The target is a DUF6894 domain-containing protein from Bradyrhizobium sp.: MPRYFFNVYHDRALIDDEGEELPDKHTAWKEATMTTGQMLQSMDGSFLPGTEWRLEVTDEFANPLYVIHVIAEKPR

The starting antibody Fv has a heavy chain (HC) and a light chain (LC), each numbered sequentially: VH: QVQLKQSGPGLVQPGGSLSITCTVSGFSLTSAPDHWVRQSPGKGLEWLGVIFQYGIANYNTPFTSRLSINKDNSKSQVFFKMNSLQSNDTAIYYCARGKPGGLLMLAYWGQGTLVTVSA VL: DIQMTQSPVILSVSPGERVSFSCRASQSVSKFLHWYQQRTNGSPRLLIKYATVLQSGIPSRFSGSGSGTDFTLSINSVESEDIADYYCQQLYSLPLTFGAGTKLELK

Backbone model:
Amino acid sequence: MPRYFFNVYHDRALIDDEGEELPDKHTAWKEATMTTGQMLQSMDGSFLPGTEWRLEVTDEFANPLYVIHVIAEKPR
Amino acid sequence: QVQLKQSGPGLVQPGGSLSITCTVSGFSLTSAPDHWVRQSPGKGLEWLGVIFQYGIANYNTPFTSRLSINKDNSKSQVFFKMNSLQSNDTAIYYCARGKPGGLLMLAYWGQGTLVTVSA
Amino acid sequence: DIQMTQSPVILSVSPGERVSFSCRASQSVSKFLHWYQQRTNGSPRLLIKYATVLQSGIPSRFSGSGSGTDFTLSINSVESEDIADYYCQQLYSLPLTFGAGTKLELK
Repeated sequence: MPRYFFNVYHDRALIDDEGEELPDKHTAWKEATMTTGQMLQSMDGSFLPGTEWRLEVTDEFANPLYVIHVIAEKPR
Repeated sequence: QVQLKQSGPGLVQPGGSLSITCTVSGFSLTSAPDHWVRQSPGKGLEWLGVIFQYGIANYNTPFTSRLSINKDNSKSQVFFKMNSLQSNDTAIYYCARGKPGGLLMLAYWGQGTLVTVSA
Repeated sequence: DIQMTQSPVILSVSPGERVSFSCRASQSVSKFLHWYQQRTNGSPRLLIKYATVLQSGIPSRFSGSGSGTDFTLSINSVESEDIADYYCQQLYSLPLTFGAGTKLELK
């Protein structure tokens, strides 16, 4: 069963050294979207405007499969 | 291998406080969130709260006024503190760990800590 | 809060039989449903993630199905080591909620 890695980049990198066995990359994408929502909610205001947050899904060979960018802006 | 080790059983008087330490080995505390769940005959499995990788906690609504979850990344320890315990708080308390790509997954569980609240 | 309802309360089966556990959510949880096994005096153990995906190290006789509100855990040939309580848990939203469990016993 393929293994996928979910790395988060913001003010620092949260590297997934464990990985998750999932049946395919489409399941990994669903996981990534849920993780993104949960991570943003968990920041409780620490995700400041003018910064970005990024989640990268890789396979076990470190090939990037998906990237989610979240960018916050403060309009004038 | 991920292992979660909890501090031993507790006897608490009504109105007292409960403190449990969960020591995580195998991975850094910053890699995944850590949850607390209790199990009692009356209420079954009950999720109490989580501390996320960035150190922010979220608590189940009935516990927000008396529950505190903190951690020390350098010691690989998660701290559970609950105040104002009553007899219906008697339960086995577990720490459980999610994954970087499954924050609300309870993939690894500690051995449990039996807490008895009696006069 | 999302309510999780498990049925039946107890399943009594002979070794080698197929058994199914039911879990129903009070609202759609999509595929965000996990199954746990808990043996006597043990901690819960993750069996099935996301309704259908076997956790690493879990025997292939376990399987899961369903999406939305209705979910099933199956053991296609029960073994004595499978005697335990089985719980479903939704992870669609906080607070996380569990079913009351189904006890599997041999007879």

Every structure and binding outcome here is predicted, and none is measured.

Problem. HC Tyr54 rests against target Leu14, Met39 and Met43, while HC Tyr108 hydrogen-bonds to target Glu18. What does HC Y54N/Y108D do?

Solution. Predicted affinity is lower, and the mutant cannot be placed reliably. Asparagine probably covers the hydrophobic patch poorly, and aspartate may repel Glu18.

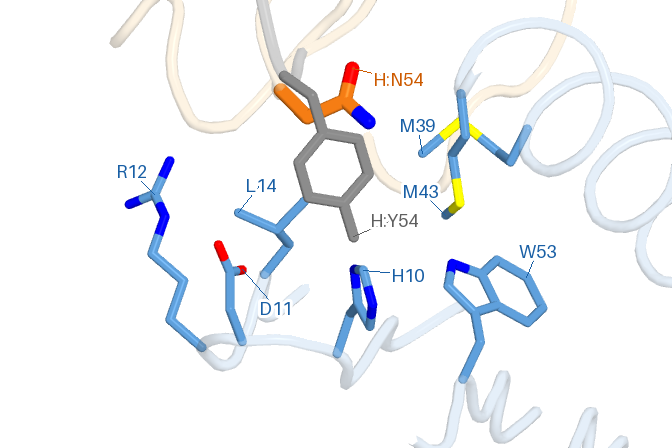
HC Y54N near target Leu14, Met39 and Met43, with the old side chain gray, the new orange and target residues blue. Throughout, dashed lines are the polar contacts of just the one model drawn; the description keeps to bonds found in a majority of the models.

Problem. HC Met105 grazes target Glu20, and LC Tyr50 hydrogen-bonds to target Glu31. How does HC M105A with LC Y50W fare?

Solution. This mutant has much lower predicted affinity than the start, and its docking is uncertain. Tryptophan is bulkier and lacks tyrosine's hydroxyl, a plausible cause, though the alanine may also contribute.

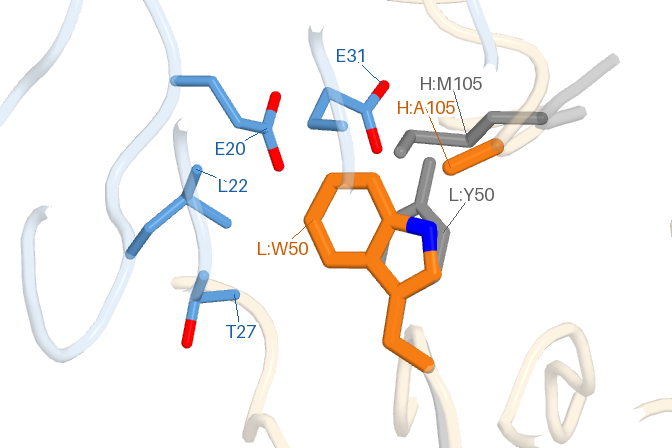
LC Y50W and HC M105A, overlaid on the earlier pose, near target Glu20 and Glu31.

Problem. HC Tyr54 and HC Leu103 both touch target Met39, the leucine also meeting Thr35 and Gln38. LC Lys31 has no steady partner. What follows from HC Y54K/L103K with LC K31S?

Solution. Predicted affinity is far lower, so the start remains the running best. No dependable pose emerges, but burying two charges beside a methionine would probably be costly.

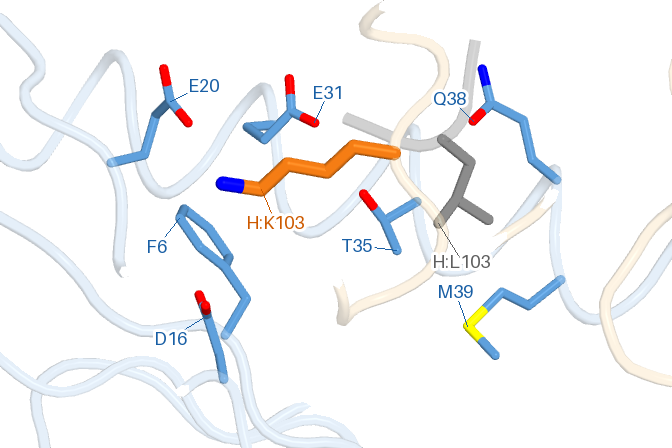
HC L103K near target Thr35, Gln38 and Met39.

Problem. HC Ile56 touches target Ser42, HC Leu103 lies along target Thr35, Gln38 and Met39, and HC Leu104 also meets Gln38. What if all three turn polar, in HC I56K/L103Q/L104S?

Solution. Predicted affinity is higher, and this becomes the running best. HC Lys56 keeps the Ser42 contact and forms a salt bridge with target Asp44. HC Gln103 stays against Thr35, HC Ser104 only brushes Gln38, and HC Tyr54 gains a hydrogen bond to target Trp53. The salt bridge is an appealing explanation, but no edit is tested alone.

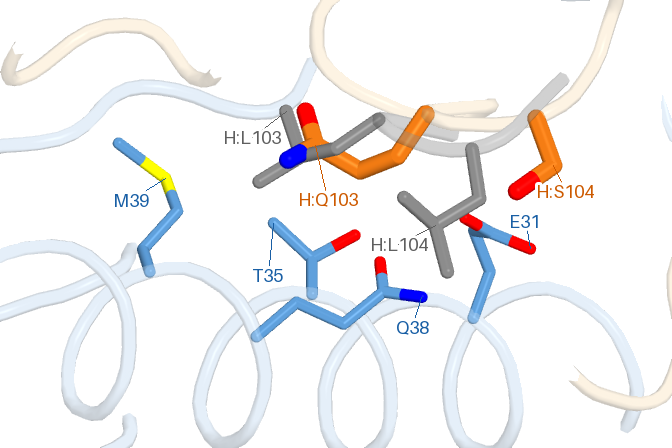
HC L103Q/L104S near target Thr35, Gln38 and Met39.

Problem. LC Ser30 hydrogen-bonds to target Lys30, and LC Tyr92 skims target Met34. Where does LC S30Y/Y92D lead?

Solution. It leads to higher predicted affinity, and both edits are kept. LC Asp92 now pairs with target Lys30, while LC Tyr30 leans on target His26. Elsewhere, HC Gln103 adds a backbone hydrogen bond to target Glu31. A carboxylate may suit the lysine better than a neutral hydroxyl does, though either edit could be responsible.

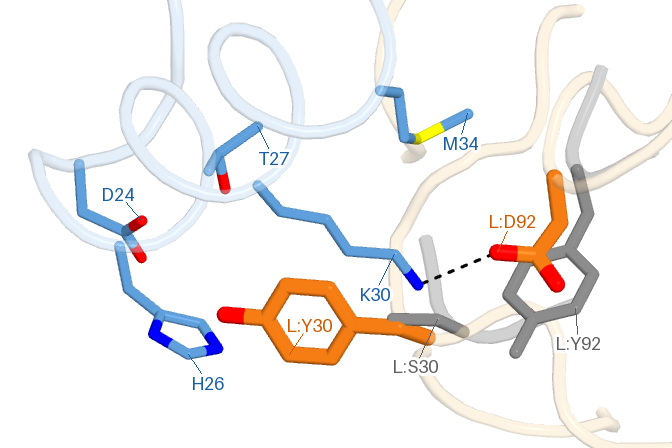
LC S30Y/Y92D near target His26, Lys30 and Met34.

Problem. In the running best, HC Gln53 lies against target Met39 and HC Met105 against target Glu20. What comes of HC Q53E/M105I?

Solution. Predicted affinity is much lower. HC Glu53 still touches Met39, but HC Ile105 hardly reaches Glu20. These small contact changes explain little, though shielding a new charge from water may carry a penalty.

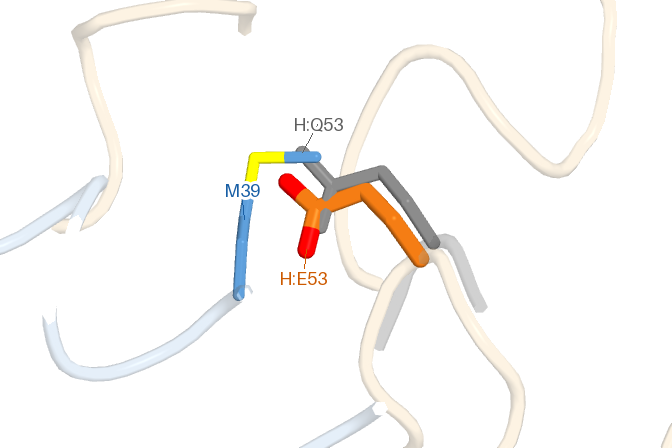
HC Q53E beside target Met39.

Problem. HC Pro100 sits against target Asp16. What if it changes along with the previous pair, giving HC Q53E/P100F/M105I?

Solution. Against the running best, predicted affinity is lower. HC Glu53 has no steady contact and HC Ile105 remains marginal, but HC Phe100 reaches target Phe6, Val8, Leu14, Thr35 and Met39. The loss is smaller than with the pair alone, suggesting that filling this hydrophobic patch partly compensates.

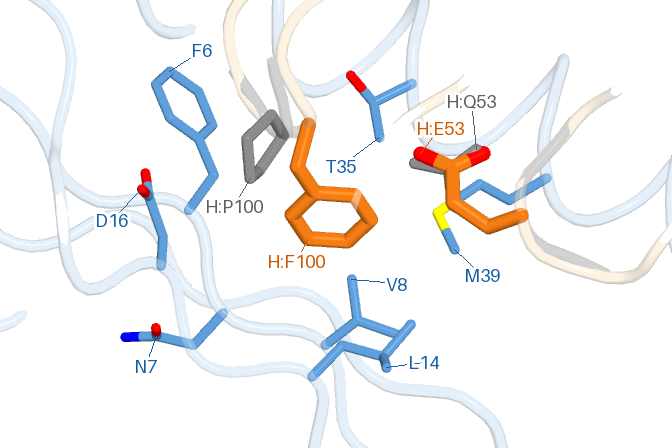
HC Q53E/P100F near target Phe6, Val8, Leu14 and Met39.

Problem. HC Gly55 makes only glancing contact with target Ser42. Does HC G55D change anything?

Solution. Yes, predicted affinity is higher, and the edit joins the running best. HC Asp55 forms a backbone-to-backbone hydrogen bond with Ser42. Since that bond does not use the carboxylate, the benefit may come from steadying the loop by replacing a flexible glycine.

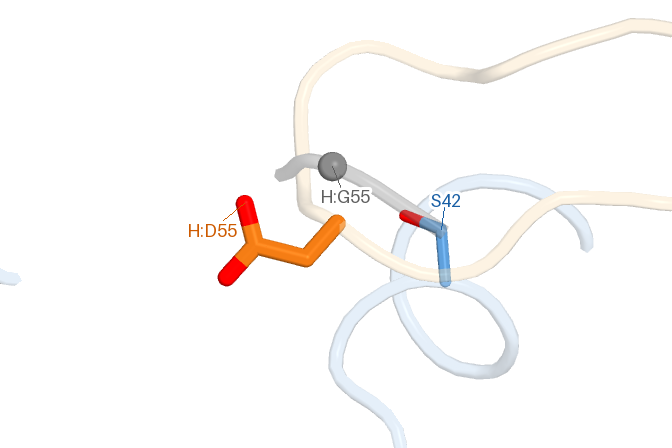
HC G55D beside target Ser42.

Problem. HC Tyr54 contacts target Met39, Ser42, Met43 and Trp53. HC Lys99 bridges target Glu18 and Glu20, and HC Gly102 grazes target Glu31. How does HC Y54K/K99R/G102N compare?

Solution. Its predicted affinity is far lower. Yet HC Lys54 gains a salt bridge to target Asp11, HC Arg99 adds one to target Asp16, and HC Asn102 meets Glu20 and Glu31. Extra charge pairs may not repay the loss of aromatic packing, especially as HC Gln53 also leaves Met39, but the edits cannot be separated.

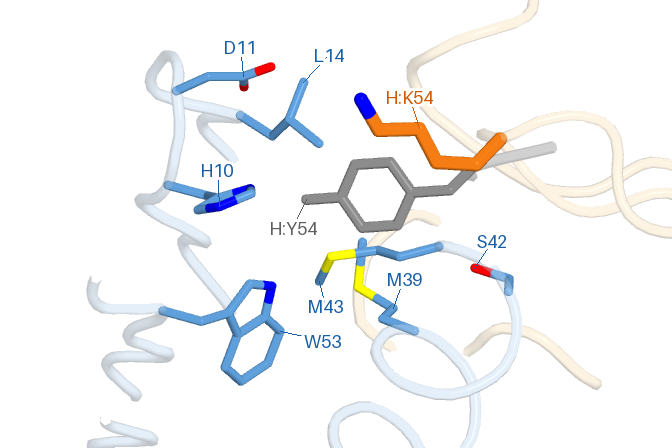
HC Y54K near target Asp11, Met39, Met43 and Trp53.

Problem. LC Tyr30 now lightly brushes target Asp24, His26, Thr27 and Lys30. What does LC Y30R bring?

Solution. It brings lower predicted affinity. The arginine lies against target Lys30, where the positive charges probably repel, and LC Phe32 loses contact with target Met34.

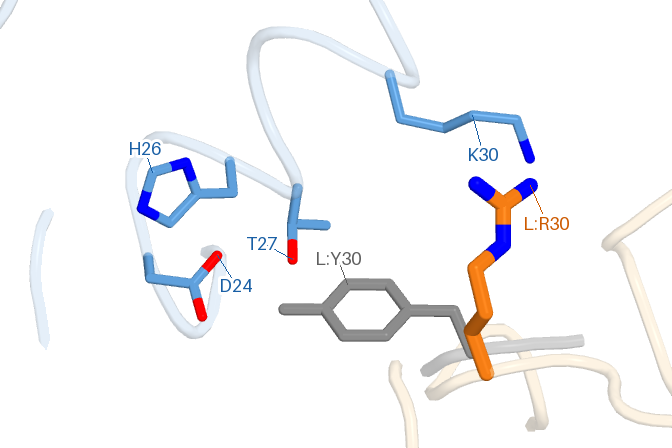
LC Y30R near target Asp24, His26, Thr27 and Lys30.

Problem. HC Gly101 sits just within reach of target Phe6, Asp16, Glu20, Leu22 and Glu31, and HC Ser104 skims target Gln38. What happens with HC G101Q/S104P?

Solution. Predicted affinity ends up much lower. HC Gln101 makes a backbone hydrogen bond to target Thr35, but HC Pro104 has no steady partner. HC Pro100, Gln103 and Tyr54 lose their respective interactions with target Asp16, Thr35 and Trp53. Removing glycine and adding proline both restrict the backbone, so either may distort the loop.

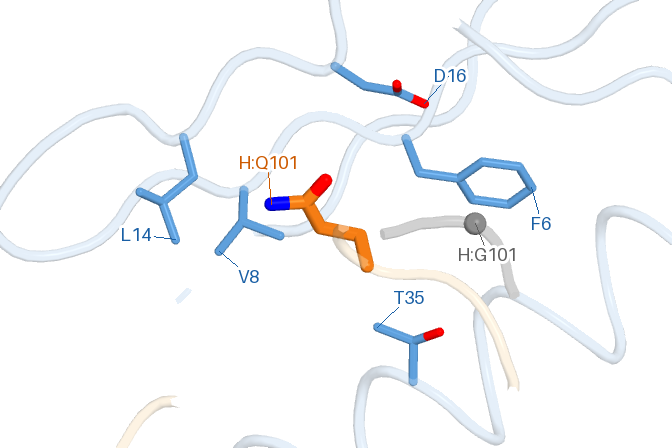
HC G101Q near target Phe6, Asp16 and Thr35, with the old binder overlaid on the new pose.

Problem. HC Gln103 touches target Thr35 and hydrogen-bonds to target Gln38, besides its backbone bond to Glu31. What is the effect of HC Q103A?

Solution. This single edit leaves predicted affinity far lower. Alanine scarcely reaches any of those partners, suggesting that glutamine's length and amide help hold the loop against the target helix.

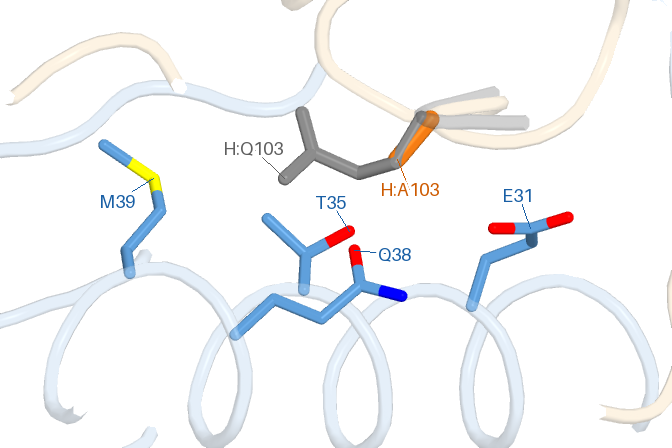
HC Q103A near target Glu31, Thr35 and Gln38.

Problem. LC Phe32 covers target Thr27, Lys30, Glu31 and Met34. LC Leu91 grazes the last two, and LC Asp92 pairs with that lysine. How about LC F32Y/L91I/D92S?

Solution. Predicted affinity is much lower, and the pose shifts. LC Tyr32 and LC Ile91 touch only Met34, LC Ser92 makes no salt bridge, and HC Lys99 loses its bridge to target Glu18. The missing charge or the altered packing could each unseat the binder.

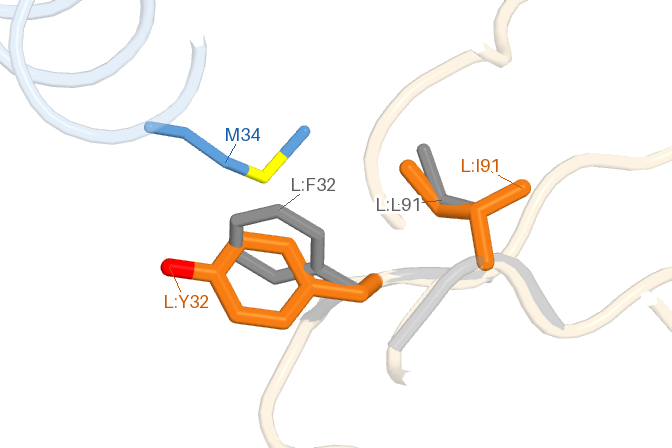
LC F32Y/L91I beside target Met34, with the old binder overlaid on the new pose.

Problem. LC Tyr50 lies across target Leu22, Pro23 and Thr27 while hydrogen-bonding to Glu31. What should we expect from LC Y50E?

Solution. The mutant has far lower predicted affinity and no trustworthy pose. Glutamate probably sacrifices the ring's packing while bringing a like charge toward Glu31.

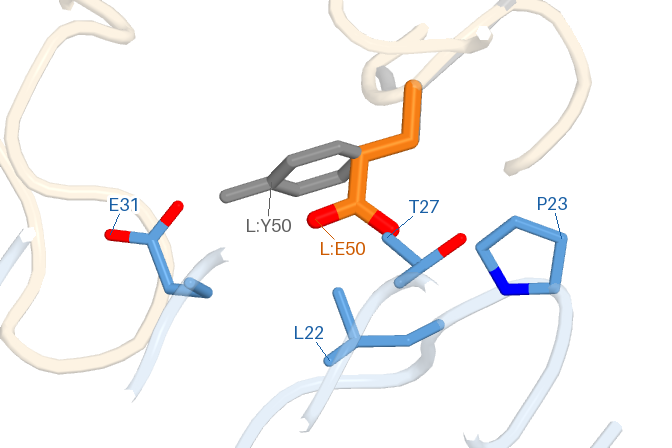
LC Y50E, overlaid on the earlier pose, near target Leu22, Pro23, Thr27 and Glu31.

Problem. HC Phe52 rests on two polar target residues, Gln38 and Ser42. How does HC F52N do?

Solution. Predicted affinity is much lower. HC Asn52 hydrogen-bonds to Ser42, but HC Gln53, Tyr54 and Gln103 lose their respective interactions with target Met39, Ser42 and Gln38. The ring seems to support its neighbours in a way a small amide cannot.

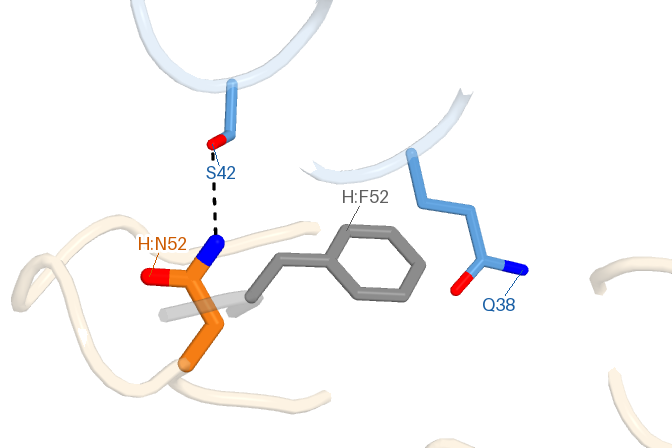
HC F52N near target Gln38 and Ser42.

The overall best carries HC G55D/I56K/L103Q/L104S and LC S30Y/Y92D, with a confidently modelled interface and far higher predicted affinity than the start: VH: QVQLKQSGPGLVQPGGSLSITCTVSGFSLTSAPDHWVRQSPGKGLEWLGVIFQYDKANYNTPFTSRLSINKDNSKSQVFFKMNSLQSNDTAIYYCARGKPGGQSMLAYWGQGTLVTVSA VL: DIQMTQSPVILSVSPGERVSFSCRASQSVYKFLHWYQQRTNGSPRLLIKYATVLQSGIPSRFSGSGSGTDFTLSINSVESEDIADYYCQQLDSLPLTFGAGTKLELK

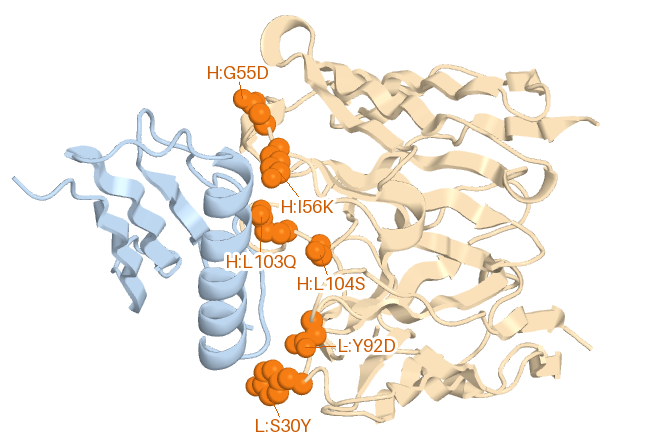
The final complex, with the target pale blue, the binder pale orange and side chains changed from the start as orange spheres.

What, then, does this target want? The predictions favor aromatic rings along its helix and adjoining loop: HC Phe52 and Tyr54 around target Gln38 to Met43, LC Phe32 over target Thr27 to Met34, and LC Tyr50 by target Leu22 and Glu31. Single edits support HC Phe52 and LC Tyr50 most directly. They also favor glutamine over alanine at HC 103, and aspartate over glycine at HC 55.

Around these contacts, the favored design matches charges: HC Lys56 with target Asp44, HC Lys99 with target Glu18 and Glu20, LC Lys49 with target Glu20, LC Lys31 with target Asp24, and LC Asp92 with target Lys30.

The predictions disfavor trading those rings for small or charged side chains, placing like charges beside target Lys30 or Glu31, and the pairs HC Q53E/M105I and HC G101Q/S104P. A new hydrogen bond or salt bridge need not raise predicted affinity when existing packing is lost with it.